# Reworking a nanobody against the bacterial RNA polymerase alpha subunit, one residue at a time

The target is the DNA-directed RNA polymerase subunit alpha from Bacteria.

Target sequence: MDEEAIRIRKLLRMTVDELELSVRSHNCLMAANIKTIGDLVRRDEQEMLKFRNFGRKSLSELSKILEEKGIHFGMDVDSYLRKGDD

Starting nanobody, numbered sequentially from its first residue: QVQLQESGGGLVQPGGSLRLSCAASGRTFGIVDMSWFRQAPGKEREFVAVARRIGGRTFYADSVQGRFTVSRDDAKNTVYLQMNSLKPEDTAVYYCAIIIRGSSGLHRRYWGQGTQVTVSA

Predicted starting complex, target first:
Amino acid sequence: MDEEAIRIRKLLRMTVDELELSVRSHNCLMAANIKTIGDLVRRDEQEMLKFRNFGRKSLSELSKILEEKGIHFGMDVDSYLRKGDD
Amino acid sequence: QVQLQESGGGLVQPGGSLRLSCAASGRTFGIVDMSWFRQAPGKEREFVAVARRIGGRTFYADSVQGRFTVSRDDAKNTVYLQMNSLKPEDTAVYYCAIIIRGSSGLHRRYWGQGTQVTVSA
Repeated sequence: MDEEAIRIRKLLRMTVDELELSVRSHNCLMAANIKTIGDLVRRDEQEMLKFRNFGRKSLSELSKILEEKGIHFGMDVDSYLRKGDD
Repeated sequence: QVQLQESGGGLVQPGGSLRLSCAASGRTFGIVDMSWFRQAPGKEREFVAVARRIGGRTFYADSVQGRFTVSRDDAKNTVYLQMNSLKPEDTAVYYCAIIIRGSSGLHRRYWGQGTQVTVSA
């Protein structure tokens, strides 16, 4: 596993608290049982838009944060979290 | 290996326009995101815009919303940034970036070398 994949694995295991989201957006994620960044990005944008408190503005803000970190919605999170690669 | 080549930078007056291009070549199968970042002297590199492959969605930094348009031509593996109403604050080296999903399911980001944009009277 290369350095970028290790960095992404670590990132995906962090809680969504590491994102600087509004209280409303954070609470929406908690209510949807989205606790880690991995839980978040395994969903695609269409799924996210179904949450009551997430509109297109919130999705845009989150997509910018994720892209800055080199991740995005719709990722194959399980490929990163596979124990056997360690 | 992947190679990214930016073009279209230059010197332009405030209020002017430029169109940046970035062509990806080499092992480009599986491109997911094509994006633009910029770095002004003495500042950290910042996000500008991204064009998502799936769904065709685009996202922009607040500072460029409504003035810049990102687009992609997947047949040419090329991303564009149309920059209108340019301001001196837009002066920076502009970098393209792509994210490629490999056969393992793991993603890799690749960066271009950058192209200078200078907005000055």

Every structure here is a computed model, and whether a mutation strengthened, weakened or preserved binding was likewise judged by computation, not measured.

## 1. R101Y

The first round made the mutation R101Y in CDR3 of the nanobody. It is predicted to bind more weakly than the starting design, which stayed the best design so far. In the starting model, R101 formed a salt bridge with the target's D76, in a loop. The model with Y101 was not confident enough to show what replaced it. Tyrosine carries no positive charge to offer an acidic residue, which probably counted against it.

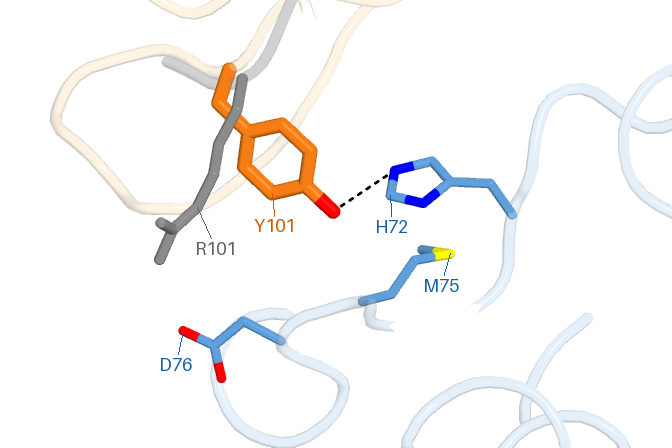
Close-up of R101Y near target residues H72, M75 and D76, with the old side chain in gray, the new one in orange and the target in blue. Throughout, dashed lines are the polar contacts of just the one model drawn; the text follows the consensus of the predictions, so the two can differ.

## 2. V50R

This round tested V50R, in CDR2. The predicted effect is strongly negative, and the starting design was kept. V50 packed against E67, on a helix of the target. An arginine might seem a natural partner for that glutamate, but the modelled complex was too uncertain to show any such pairing. A likely reason is that a long, charged side chain does not fit where a compact, nonpolar one had been.

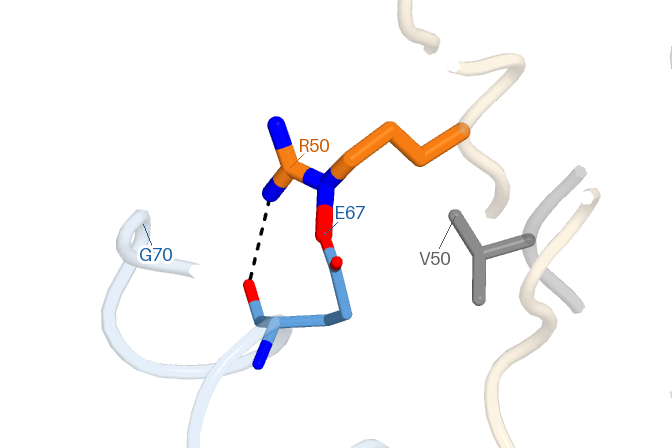
Close-up of V50R, with target residues E67 and G70.

## 3. I99L

In CDR3, I99L exchanged one nonpolar side chain for another of the same size. It comes out far behind in the prediction, so the starting design remained the best so far. I99 had packed on G70 and H72, both in a loop of the target. No reliable placement was obtained for L99, so its contacts cannot be compared. Since the two residues differ mainly in where they branch, side-chain shape may matter here.

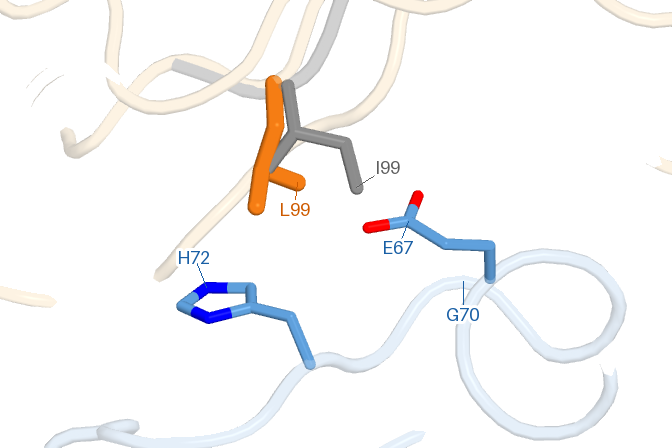
Close-up of I99L, with target residues E67, G70 and H72.

## 4. D33N

The mutation was D33N, in CDR1. It is predicted to bind more tightly than the starting design, and it became the best design so far. D33 had packed against E67 of the target while placing one negative charge near another. N33 kept the packing and added a hydrogen bond to E67. The simplest inference is that removing the nanobody's negative charge relieved a repulsion, at almost no change in size.

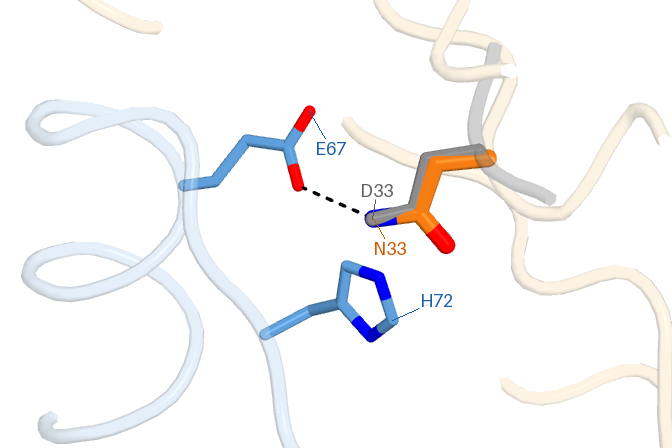
Close-up of D33N, with target residues E67 and H72.

## 5. I54S

With N33 in place, this round made the mutation I54S in CDR2. It is predicted to bind much more weakly, and the N33 design was retained. Neither I54 nor S54 held a steady contact with the target. The one change recorded elsewhere was a gain: the nanobody's R109 now packed on G70. The contacts therefore do not explain the size of the predicted loss.

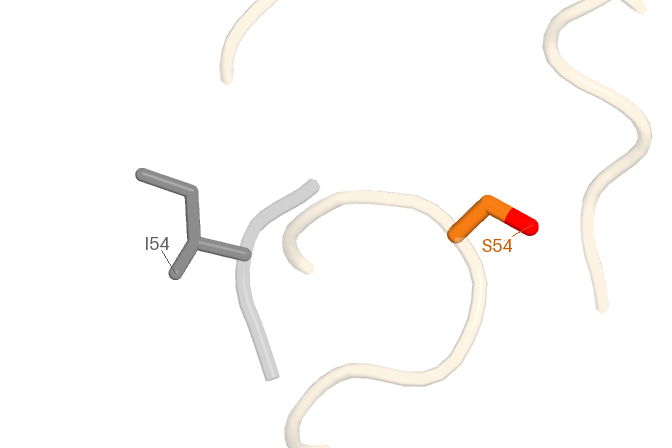
Close-up of I54S, with the old binder laid onto the new pose and no target residue close enough to be drawn.

## 6. V50N

Position 50 in CDR2 was mutated again, this time V50N. The prediction puts it far behind the best design so far, which did not change. V50 still packed on E67 in that design, whereas the model could not settle N50 into a dependable position. Asparagine is close to valine in size but polar. As with arginine at this position, the loss may reflect giving up a nonpolar side chain.

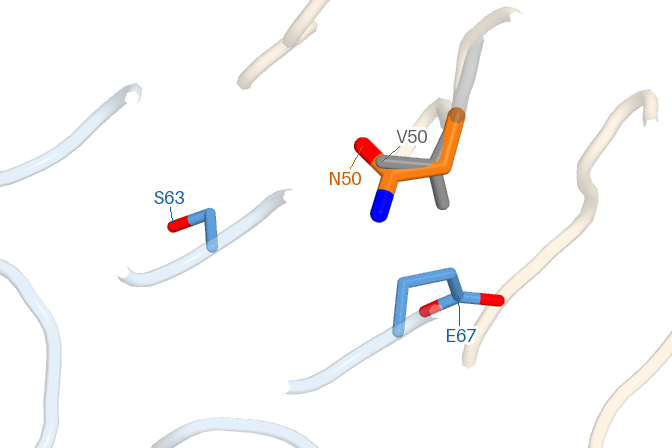
Close-up of V50N, with the variant laid onto the earlier design's pose and target residues S63 and E67 drawn.

## 7. N33H

This round returned to CDR1 with N33H. The predicted effect is negative, and large, so N33 was kept. N33 both packed on E67 and formed a hydrogen bond with it. The complex with H33 was modelled without enough confidence to say whether either interaction survived. Histidine can also form hydrogen bonds, so its bulkier ring is the more likely problem, though the model cannot confirm that.

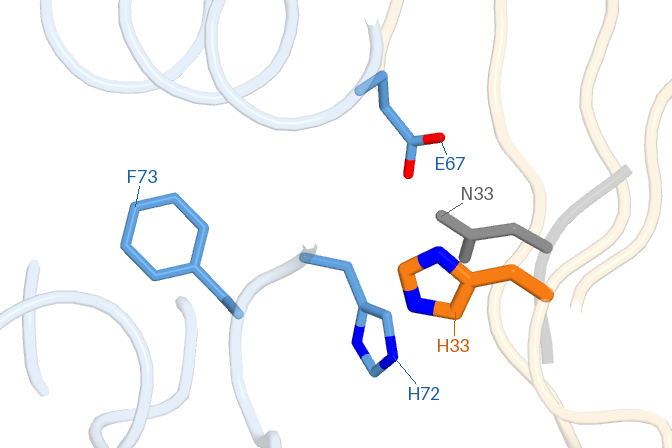
Close-up of N33H, with target residues E67, H72 and F73.

## 8. H107S

In CDR3, the mutation was H107S. It is predicted to bind much more tightly than the N33 design and replaced it as the best design so far. H107 had formed a hydrogen bond with H72, packed on H72 and M75, and made a hydrogen bond from its backbone to Y80. S107 kept both hydrogen bonds and lost the packing. The nanobody's R52 also lost its contacts with H72. Fewer contacts thus accompanied a better prediction, perhaps because a small side chain sits here with less crowding.

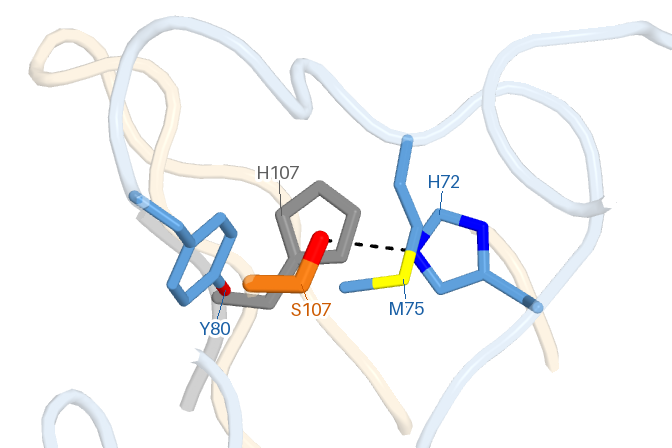
Close-up of H107S, with target residues H72, M75 and Y80.

## 9. R109Y

Starting from the design with N33 and S107, this round made the mutation R109Y in CDR3. It comes out far behind in the prediction and was not carried forward. The side chain of R109 had formed a hydrogen bond with the backbone of E67, although it also lay near the like charge of the target's R7. The pose of Y109 was not trustworthy enough to interpret. Losing a positive charge close to the acidic E67 and E68 is a plausible cause.

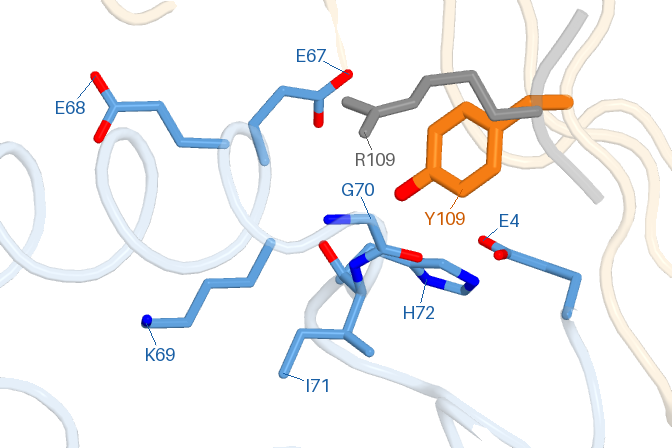
Close-up of R109Y, with target residues E4, E67, E68, K69, G70, I71 and H72.

## 10. L106V

The mutation L106V trimmed a nonpolar side chain in CDR3. It is predicted to bind more weakly than the best design so far, which was left as it was. L106 had packed on S79 and Y80, in a helix of the target. V106 still reached Y80 but no longer S79, and the neighboring I99 lost its packing on G70. Valine is smaller, so it probably covers this surface less fully.

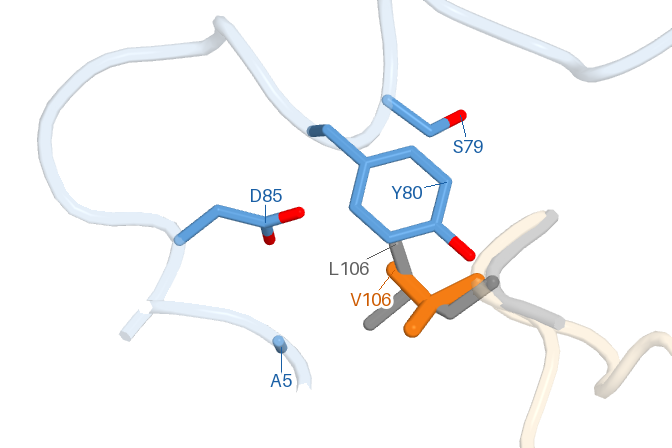
Close-up of L106V, with target residues A5, S79, Y80 and D85.

## 11. R57F

In CDR2, the mutation was R57F. The predicted effect is positive, and F57 joined N33 and S107 in the best design so far. R57 had packed only on E45. F57 packed on E45, Q46, L49 and L59, all on target helices. Around it, R52 gained packing on E45, the backbone of T58 formed a hydrogen bond with R56, and R109 was no longer close to R7. A broad aromatic side chain probably suits the nonpolar L49 and L59 better than a charged one does.

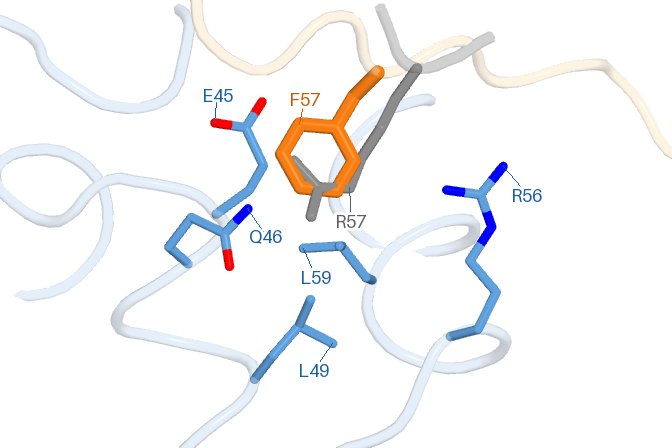
Close-up of R57F, with target residues E45, Q46, L49, R56 and L59.

## 12. S107R

This round revisited CDR3 with S107R. It is predicted to bind far more weakly, so S107 stayed. R107 kept the hydrogen bond to H72 and the backbone hydrogen bond to Y80, and it added packing on M75. Losses appeared nearby: the nanobody's R101 gave up a hydrogen bond to the backbone of G74, R52 lost its packing on E45, and N33 packed on H72 instead of E67. R52 did regain contacts with H72. The larger side chain may have disturbed its neighbors.

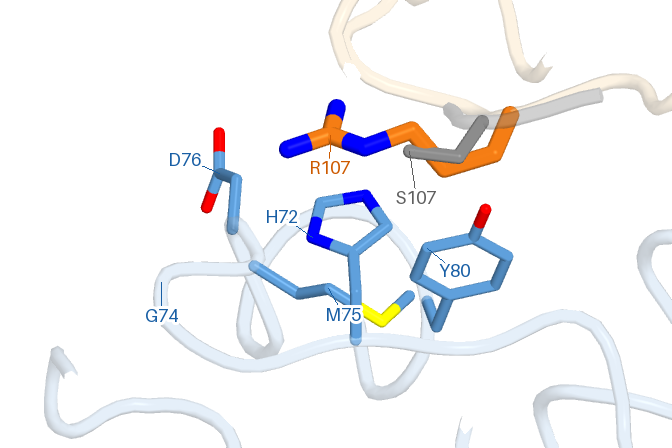
Close-up of S107R, with target residues H72, G74, M75, D76 and Y80.

## 13. R101K

At position 101 in CDR3, this round made the mutation R101K. The prediction shows essentially no change, and the best design so far kept its arginine. In that design the side chain of R101 formed a hydrogen bond with the backbone of G74, and K101 did the same. Both side chains are long and positively charged, which likely explains why they are interchangeable here.

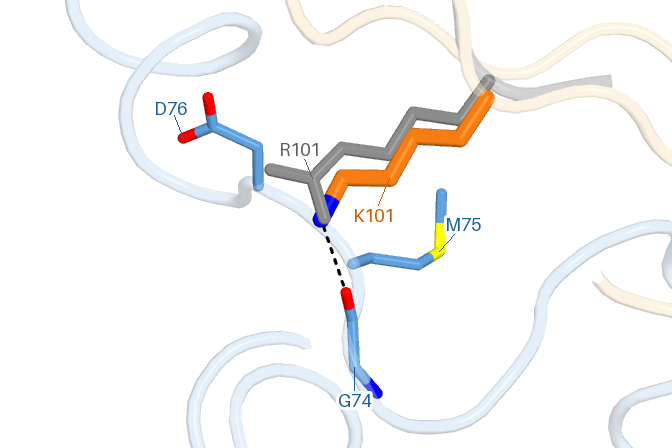
Close-up of R101K, with target residues G74, M75 and D76.

## 14. F57I

The CDR2 mutation F57I kept the position nonpolar but removed the aromatic ring. It comes out behind in the prediction, and F57 was retained. While F57 packed on E45, Q46, L49 and L59, I57 packed on E45 alone. N33 also lost its packing on E67. Isoleucine is smaller and probably cannot cover the same stretch of the target's helices.

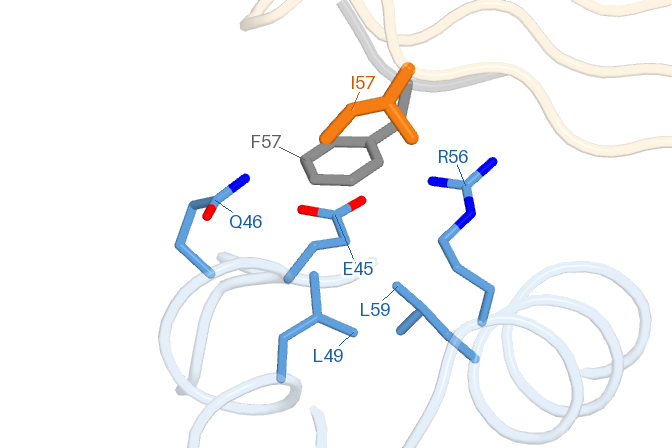
Close-up of F57I, with target residues E45, Q46, L49, R56 and L59.

## 15. S107W

Here the mutation was S107W, in CDR3. It is predicted to bind much more weakly than the best design so far, which was unchanged. W107 packed on H72 and M75 and kept the backbone hydrogen bond to Y80, but the side-chain hydrogen bond to H72 was gone. R101 lost its hydrogen bond to the backbone of G74, S104 its backbone hydrogen bond to S79, and R52 its packing on E45, though R52 gained a hydrogen bond to H72. Bulk again looks like the likely difficulty.

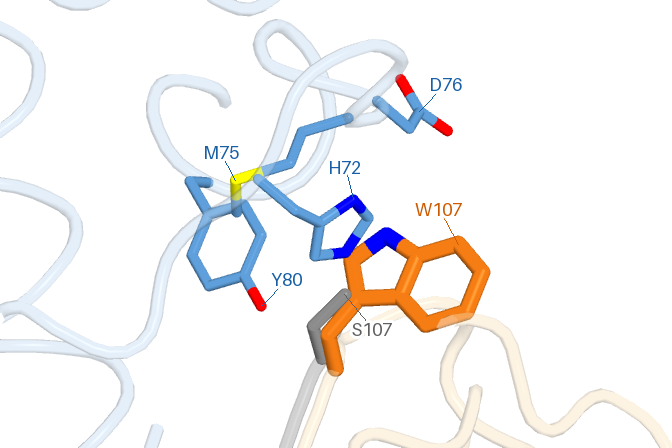
Close-up of S107W, with target residues H72, M75, D76 and Y80.

## 16. R109N

This round made the mutation R109N in CDR3. It is predicted to bind more weakly, so R109 was kept. In the best design so far, the side chain of R109 formed hydrogen bonds with the backbone of E67 and E68. The shorter N109 bonded to the backbone of G70 instead. N33 and S35 both lost their packing on E67, while F59 gained packing on E45. Asparagine can still form hydrogen bonds, but it lacks arginine's reach and charge.

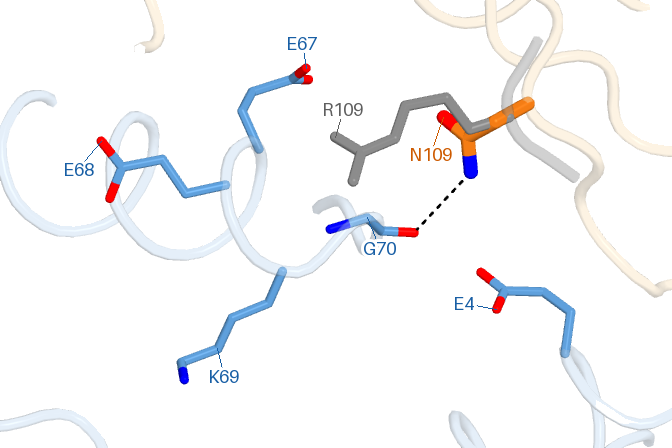
Close-up of R109N, with target residues E4, E67, E68, K69 and G70.

## 17. R109P

The same CDR3 position was mutated as R109P. The predicted effect is strongly negative, and the design with R109 was retained. P109 made only marginal contact with the target's E4, and the hydrogen bonds to the backbone of E67 and E68 disappeared. N33 no longer packed on E67, and S35 lost both its packing and its hydrogen bond there. Proline's side chain has neither a charge nor any hydrogen-bonding group, so it could not stand in for arginine.

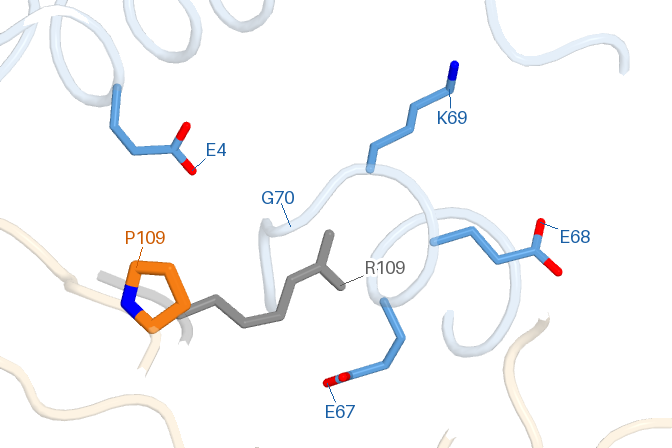
Close-up of R109P, with target residues E4, E67, E68, K69 and G70.

## 18. F57S

In CDR2, the mutation was F57S. It is predicted to bind more weakly than the best design so far, which kept F57. S57 formed a hydrogen bond with E45 but lost the packing on Q46, L49 and L59. The backbone hydrogen bond from T58 to R56 also vanished, and R109 was again close to the like charge of R7. A small polar side chain probably leaves the nonpolar part of this surface uncovered.

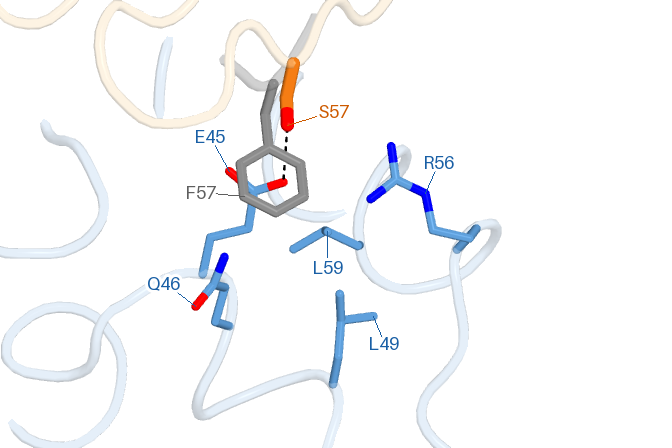
Close-up of F57S, with target residues E45, Q46, L49, R56 and L59.

## The best design overall

The best design is the one reached in round 11, carrying D33N, H107S and R57F. It is predicted to bind much more tightly than the starting nanobody, and its modelled interface is confident.

Best design: QVQLQESGGGLVQPGGSLRLSCAASGRTFGIVNMSWFRQAPGKEREFVAVARRIGGFTFYADSVQGRFTVSRDDAKNTVYLQMNSLKPEDTAVYYCAIIIRGSSGLSRRYWGQGTQVTVSA

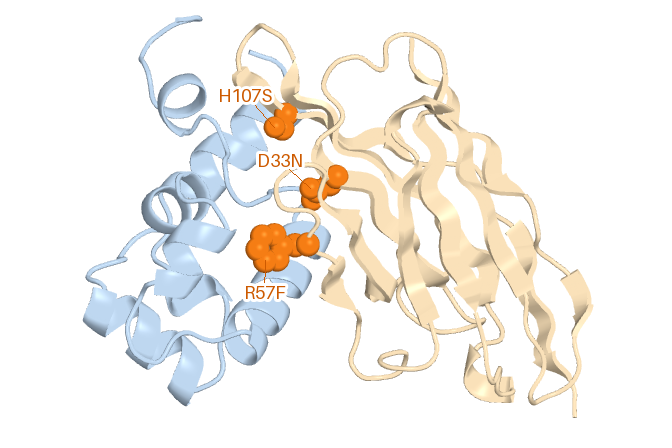
The whole final complex, with the target in pale blue, the binder in pale orange and the side chains that differ from the start shown as orange spheres.

## What this target wants from a binder

The predictions favor a nanobody that works around the acidic residues E67 and E68 without adding negative charge. At position 33, a small, neutral, polar asparagine did better than either aspartate or histidine. Position 50, which also faces E67, favored valine over arginine and asparagine. Position 109 favored arginine, whose side chain bonds to the backbone of E67 and E68; tyrosine, asparagine and proline all came out behind.

Over the helices bearing E45, Q46, L49 and L59, position 57 favored a broad aromatic side chain. Arginine, isoleucine and serine each covered less of that surface and were predicted to be weaker.

Near H72 and Y80, position 107 favored serine. Histidine, arginine and tryptophan all packed on M75, yet all fared worse, so added contact there is a poor guide. Position 106 favored leucine over the smaller valine, and position 99 favored isoleucine over leucine. Position 101 accepted arginine or lysine but not tyrosine, which suggests a need for a long, positively charged side chain.

Other positions appear to carry the interface but were never varied. R52 forms a salt bridge with E45, R108 forms one with D2, and F47 and F59 pack on the target's helices. Keeping them is sensible, though their importance is inferred from the model alone. I54 also deserves caution: replacing it with serine was predicted to be costly, and the contacts do not show why.